How does a small protein grip a surface made largely of β-strands and rich in threonine and serine? Water already satisfies the exposed polar groups, so a binder must replace those hydrogen bonds and bury enough surface to make the exchange worthwhile. Here the target is an IPT/TIG domain-containing protein from an unclassified Rhodococcus, and the binder is a 70-residue minibinder. All structures and binding outcomes are predictions, with no measured affinities behind them.

Target: MLVETIQTSNTAGVSTSISAQLPPNRAIGDLMVIIGSNYNGSITVPSGWTLIDQSTGTRQRVGAIYRVCTGGEGSTVSITFGGSADSIAVSALLFRNQHATTPINASDNGGVTISSTTHTTPSVTTTSAATANEAILIRAATTYIDGIGPGTNYTWSADNMTEIVDFVASTSGDSTNAALGVAMRTLTTVGSQGTAVATSATNRAYGTLTFAIAPAP

Starting binder: RDRLLASQLVADGRLVRIVERPDGSLRAEPLPPSDDPAAEVDGYRLVEFTLDADDAAQVSWTLTWRRVDR

Structure prediction before any mutation:
Amino acid sequence: MLVETIQTSNTAGVSTSISAQLPPNRAIGDLMVIIGSNYNGSITVPSGWTLIDQSTGTRQRVGAIYRVCTGGEGSTVSITFGGSADSIAVSALLFRNQHATTPINASDNGGVTISSTTHTTPSVTTTSAATANEAILIRAATTYIDGIGPGTNYTWSADNMTEIVDFVASTSGDSTNAALGVAMRTLTTVGSQGTAVATSATNRAYGTLTFAIAPAP
Amino acid sequence: RDRLLASQLVADGRLVRIVERPDGSLRAEPLPPSDDPAAEVDGYRLVEFTLDADDAAQVSWTLTWRRVDR
Repeated sequence: MLVETIQTSNTAGVSTSISAQLPPNRAIGDLMVIIGSNYNGSITVPSGWTLIDQSTGTRQRVGAIYRVCTGGEGSTVSITFGGSADSIAVSALLFRNQHATTPINASDNGGVTISSTTHTTPSVTTTSAATANEAILIRAATTYIDGIGPGTNYTWSADNMTEIVDFVASTSGDSTNAALGVAMRTLTTVGSQGTAVATSATNRAYGTLTFAIAPAP
Repeated sequence: RDRLLASQLVADGRLVRIVERPDGSLRAEPLPPSDDPAAEVDGYRLVEFTLDADDAAQVSWTLTWRRVDR
């Protein structure tokens, strides 16, 4: 049964941690995916959440975690990145009709090139549980922006990606701001999914993720 | 005097800005219409934008999607 995209809840702040807004229309059994960008920290996975994947590097990292809703979640979840205190951009995505126990079928990460506008998200190889025309592919890219600039950073090419998140986290007028781009498509095949490019307006180091959400059988 | 906190491009190409007014209040400017057909993304339509933020240290906002393929 087709995975449905229901909500995106975005949070911006400046710290080593953030209280990420959770999607308010969630129901028991729904999948929450949180994608977070920070300076150089690794996600401390909160209790009840599971790591999907995260990029590595010295400046700017992206990571993702998930939880299947049980009904006891608060309005927010605290996510600790650690590392250097700086701009944080977080998006919490709400899905329905996902696989009940193994909602994430495949994942990979990339990035860390110091001077690039071409932020290539990796290929993942999906199994038949990520049923063609029912499963969703998610790609994310992050970098940092100097000054308070325009509200968006990324343009996607290749792989028919549709952008669902694109914002610059400018919460204090700080000179450095996290930029987060997230795009999706419905899977059309099983197996290798290829790469896609998130083109940044700025020539900076970056992090990327790709993962697939499997449908309920 | 407004301070830009965050910006986001929504599916129809409109920019939504989250700003702090001088009195400390938060605003989203401009807000997208909930029934705009140009807001469709991969068979989904944006039907709601909600500003969730109530903390000067953070701002949060939510976009709600509905499948249009029946």

Each step makes one or two swaps in the parent sequence, the best design so far, and is compared with it. Residues belong to the binder unless marked as the target's.

Does D42S/Y44T raise, lower or preserve binding? It lowers predicted binding. Loop residue D42 hydrogen-bonds to target T186, while Y44, in strand 4, bonds to the backbone of target V3 and T5 and rests against target E4, T5 and M184. The smaller replacements only graze the surface, so lost reach is a likely cause, though the two swaps cannot be separated.

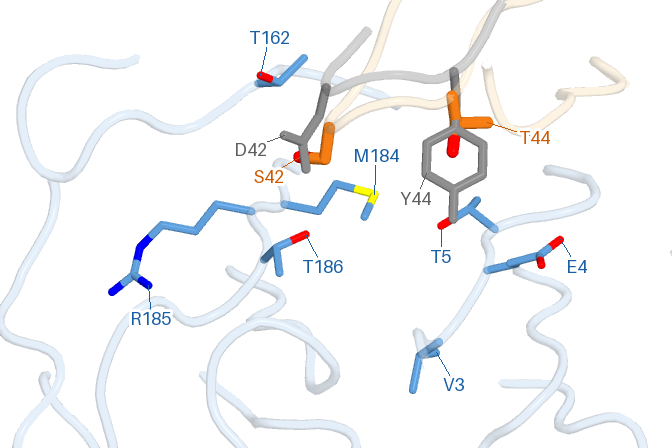
D42S/Y44T near target V3, E4, T5 and T186, with old side chains gray, new ones orange and target residues blue. Here and below, any dashes link polar atoms that lie close in one sampled model; the discussion ignores those that don't recur across predictions.

If I introduce A6I, does binding go down? No, it is predicted to hold about steady. Like alanine, isoleucine at this strand 1 position only brushes the target, so its added bulk seems to find little to bury. The parent sequence stays.

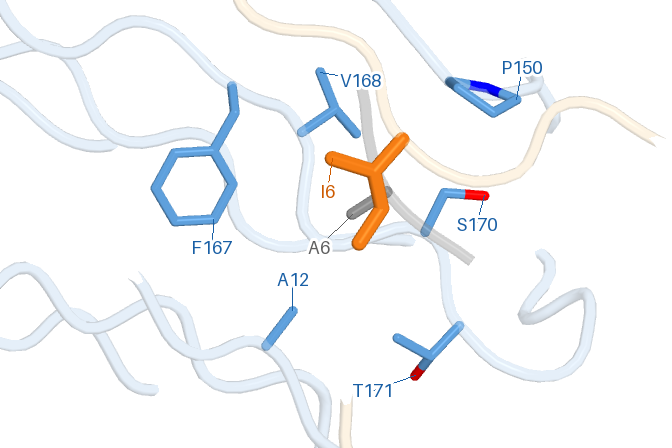
A6I beside target A12, F167, V168 and S170.

What happens with L63F/R67Q? Predicted binding decreases sharply, and the complex can no longer be placed reliably. In the parent sequence, both sit in strand 5, where L63 pairs its backbone with target T8 and R67 forms a salt bridge with target E4. Neutral glutamine cannot keep that charge pair, but either swap could be responsible.

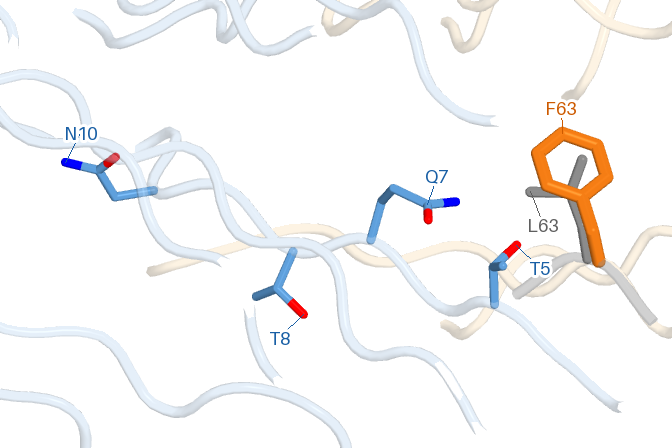
L63F near target Q7, T8 and N10.

Might L4F/Q58Y make this a weaker binder? Yes, a weaker one, by prediction. In strand 1, F4 settles against target P150 and G151 but loses L4's hydrogen bond to target S170. Loop residue Y58 keeps glutamine's contacts with target T11, I18 and S19. The new packing may not repay the lost bond, although neither swap is tested alone.

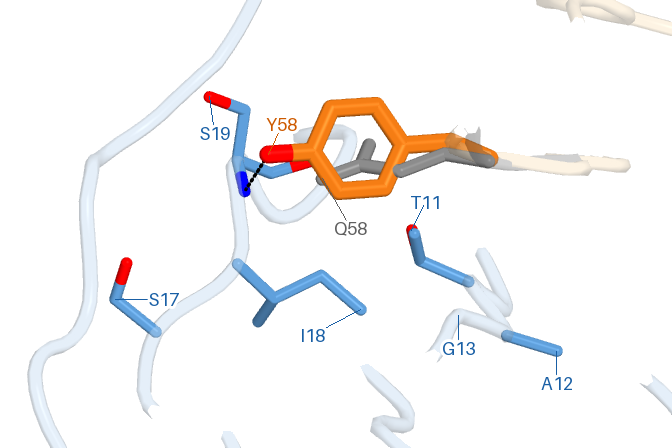
Q58Y beside target T11, I18 and S19.

How would binding shift with A57H/L63F? It is expected to change little, so neither swap is kept. Loop position 57 still only skims target A12 to V14, and F63 keeps the backbone pairing with target T8. That tolerance casts suspicion on R67Q, or its combination with L63F, for the earlier collapse.

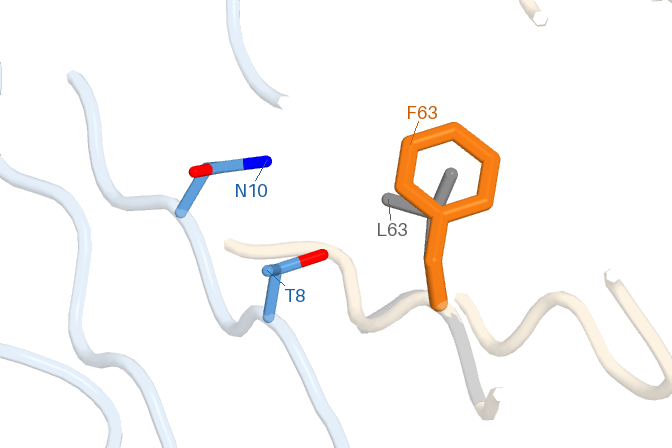
L63F beside target T8 and N10.

Does V59A/S60D raise, lower or preserve binding? It greatly lowers predicted binding, leaving no trustworthy arrangement. In strand 5, V59 pairs with the backbone of target A12, and S60 hydrogen-bonds to target T11 beside target Q21. Alanine favors strands less than valine does, and aspartate brings a charge to a neutral patch; either could hurt.

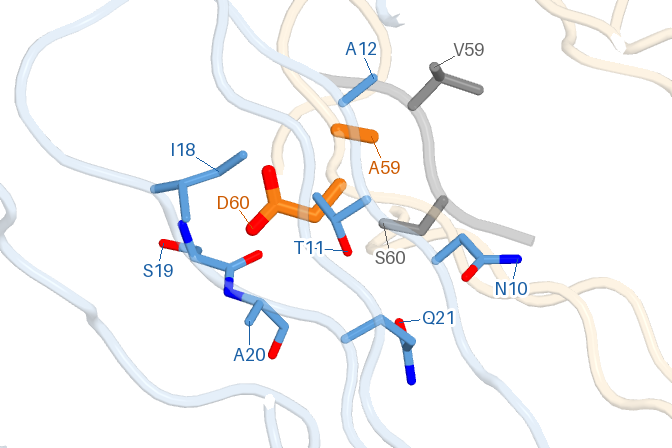
V59A/S60D laid onto the earlier design's pose, near target T11, A12 and Q21.

If I introduce V59Y, does binding go down? No, it holds roughly steady in the model. Tyrosine keeps the backbone pairing, lies against target A12 and S170, and bonds to the latter's backbone. Meanwhile S60 loses its bond to target T11, which may offset the gain. The swap is not carried forward.

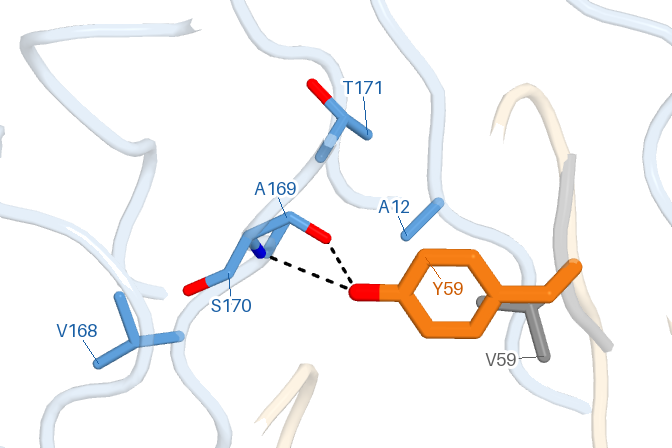
V59Y beside target A12 and S170.

Suppose I make W61Q: what happens? Predicted binding decreases steeply, and no dependable pose emerges. W61, in strand 5, pairs with the backbone of target N10 and lays its rings against target N10 and F167. Glutamine could make the same backbone bonds, so the broad aromatic face is probably what matters.

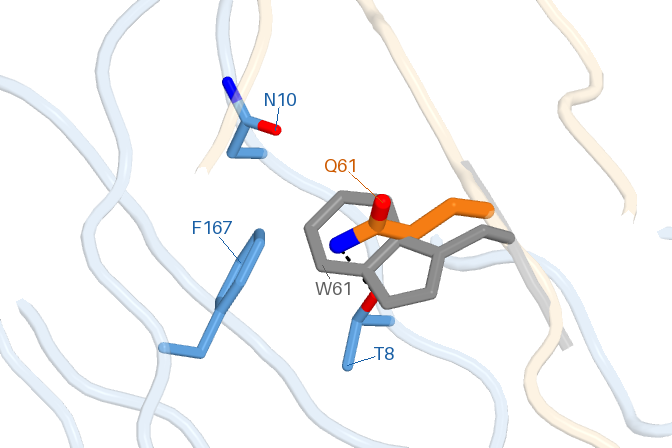
W61Q near target T8, N10 and F167.

Would Q58I/W65I give a weaker binder? Yes, the prediction is far weaker, with no convincing complex. Isoleucine lacks the polar tip with which Q58 can bond to the backbone of target S19. It is also much smaller than W65, which covers target I6 and Q7 from strand 5. The blame cannot be divided.

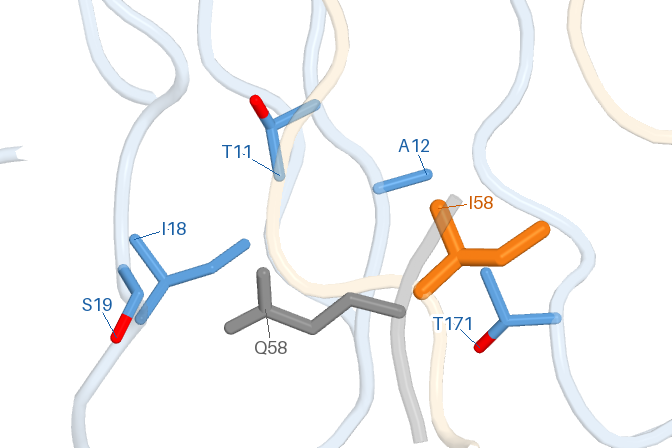
Q58I laid onto the earlier design's pose, near target T11, I18 and S19.

How would binding respond to V59A/T64V? It is expected to weaken. A59 still pairs with target A12, but V64, in strand 5, lacks the hydroxyl that bonds T64 to target Q7. L5 and L9 also lose backbone bonds to the target. V59A thus allows a pose, hinting that S60D contributed to the earlier, larger loss.

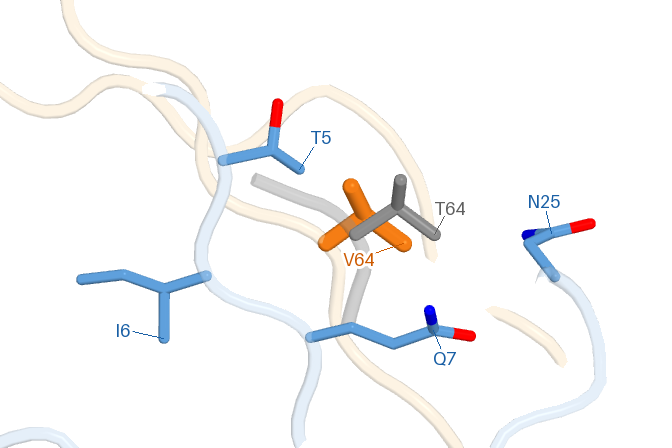
T64V near target I6, Q7 and N25.

Does D52N/L63E raise, lower or preserve binding? It roughly preserves predicted binding. N52, in strand 4, rests on target Q21 as aspartate did, and E63 keeps the backbone pairing with target T8. A few strand 1 contacts slip at no clear cost, and the parent sequence stands.

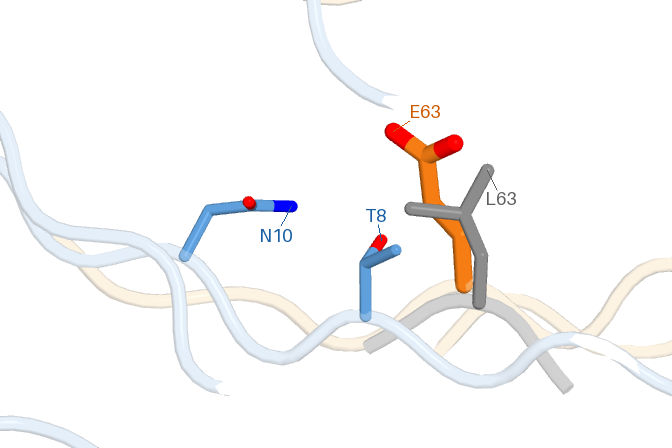
L63E next to target T8 and N10.

If I introduce L63E alone, does binding go down? No, computed binding holds about steady, although the pose shifts and L5 and L9 lose backbone bonds. The pairing with target T8 survives, suggesting that position 63 works mainly through its backbone. Leucine stays.

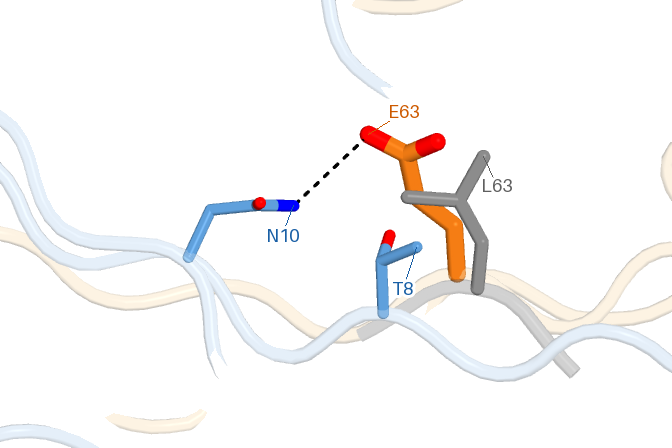
L63E with target T8 and N10.

What happens with P30V? Predicted binding increases, and this becomes the parent sequence. Neither residue makes lasting contact with the target from this strand 3 position, so direct contacts do not explain the gain. Valine restores a backbone NH and suits strands, perhaps steadying the fold. Elsewhere, S7 gains bonds to the backbone of target G149 and G151, and D42 gains one to target T162.

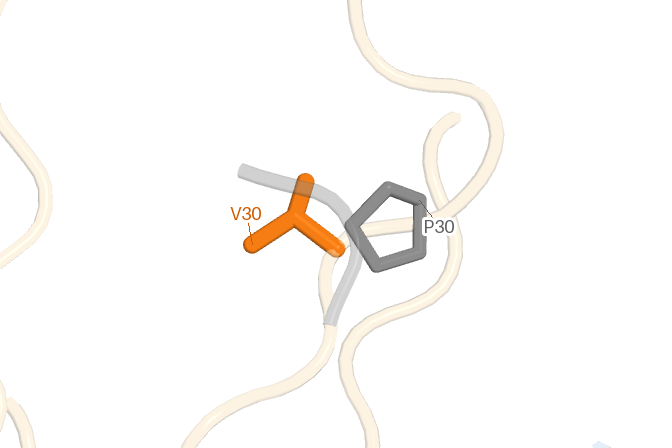
P30V, with no target residue close enough to be drawn.

Might E40R/L63V make this a weaker binder? Yes, it is modelled as weaker. Loop residue 40 goes from no regular contact to grazing target E163, without forming a salt bridge, and V63 still pairs with target T8. S7 loses both new bonds, which may matter, though the link to either swap is unclear.

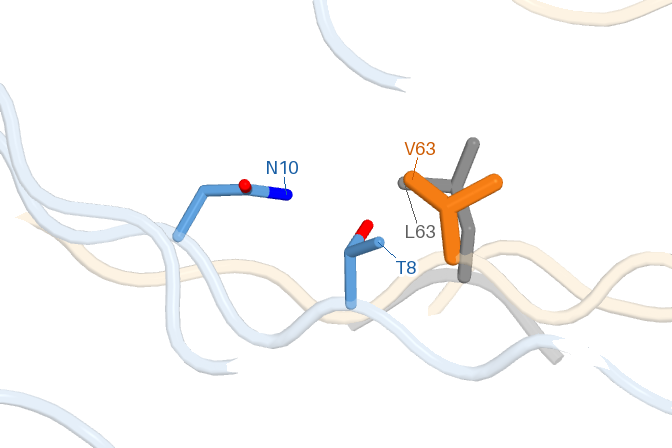
L63V beside target T8 and N10.

How would binding shift with L15F/R67H? It is expected to weaken. In strand 2, F15 extends leucine's contact with target P150 to target G151 and T152, while H67 gives up what is by now only a faint touch on target L2 and E4. S7 again loses both bonds, possibly because the ring crowds that target loop.

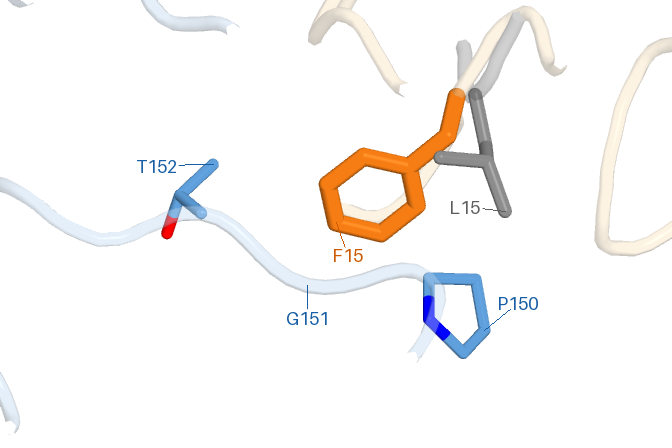
L15F beside target P150, G151 and T152.

Does S34A/W65L raise, lower or preserve binding? It raises predicted binding, and both swaps join the parent sequence. Loop position 34 stays clear of the target. L65 gives up tryptophan's packing on target I6 but keeps the backbone pairing, and R67 gains a backbone bond to target E4. A smaller side chain may let the strand ends lie closer, though S34A could share the credit.

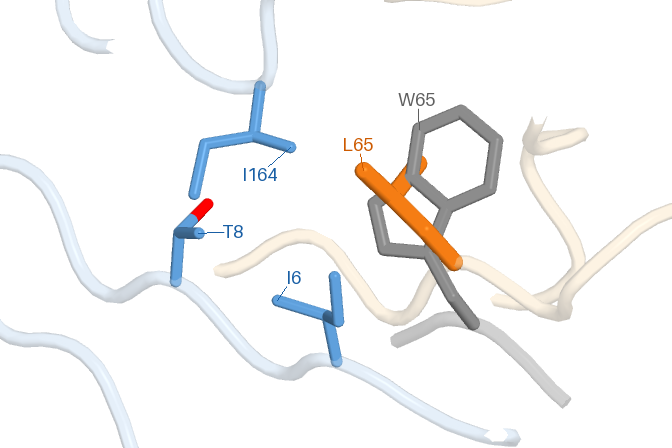
W65L near target I6, T8 and I164.

If I introduce R1D/S7Y, does binding go down? No, it is predicted to go up, and both swaps are kept. Position 1 makes no lasting target contact before or after. In strand 1, Y7 trades serine's bond to target G151 for packing against target I148, G149, P150 and N153 and a hydrogen bond to the last, while still pairing with target V168. D36 also reaches this loop. Burying the ring plausibly drives the gain, but R1D is not tested separately.

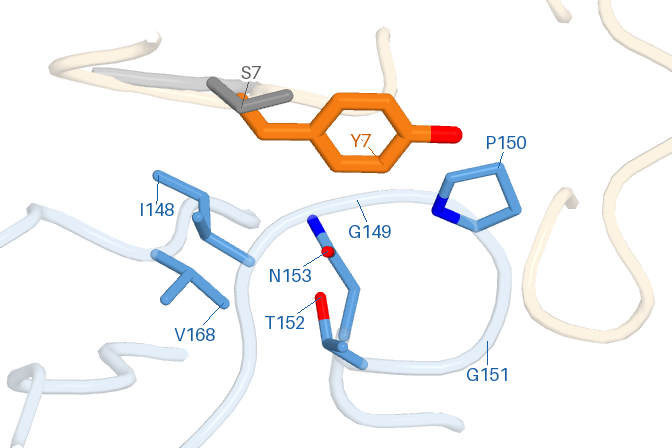
S7Y among target I148, G149, P150, N153 and V168.

Which design comes out best overall? The one carrying R1D/S7Y/P30V/S34A/W65L, which is predicted to bind far better than the start, with a confidently modelled interface.

Final binder: DDRLLAYQLVADGRLVRIVERPDGSLRAEVLPPADDPAAEVDGYRLVEFTLDADDAAQVSWTLTLRRVDR

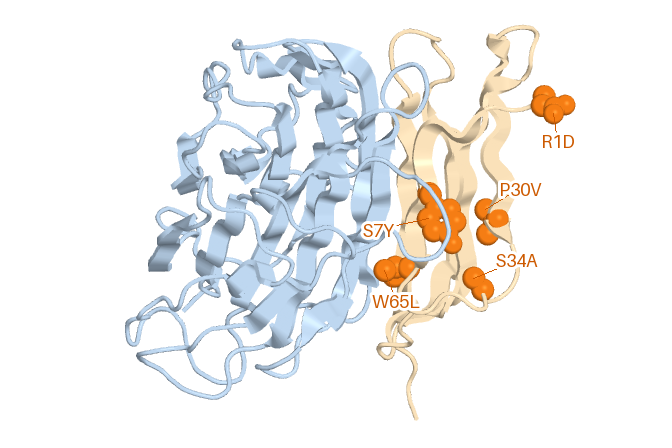
The whole final complex, with the target pale blue, the binder pale orange and side chains that differ from the start as orange spheres.

So what does this target want? The predictions favor backbone pairing along two edges: binder positions 59 to 67 against target A12 to E4, and positions 5, 7 and 9 against target S170, V168 and D166. The clearest side-chain preference is for tryptophan at 61, against target N10 and F167. Paired swaps also point to tyrosine at 7 and 44, aspartate at 42, small hydroxyl groups at 60 and 64, a hydrogen-bond donor at 58 and arginine at 67. Leucine suffices at 65, position 63 accepts phenylalanine or glutamate, and valine is preferred to proline at 30, away from the interface.

The predictions argue against replacing W61 with a smaller polar residue and, less certainly, against shortening 42 and 44 or putting a negative charge at 60. Extra bulk alone is no reliable route to better predicted binding, as positions 6 and 59 show.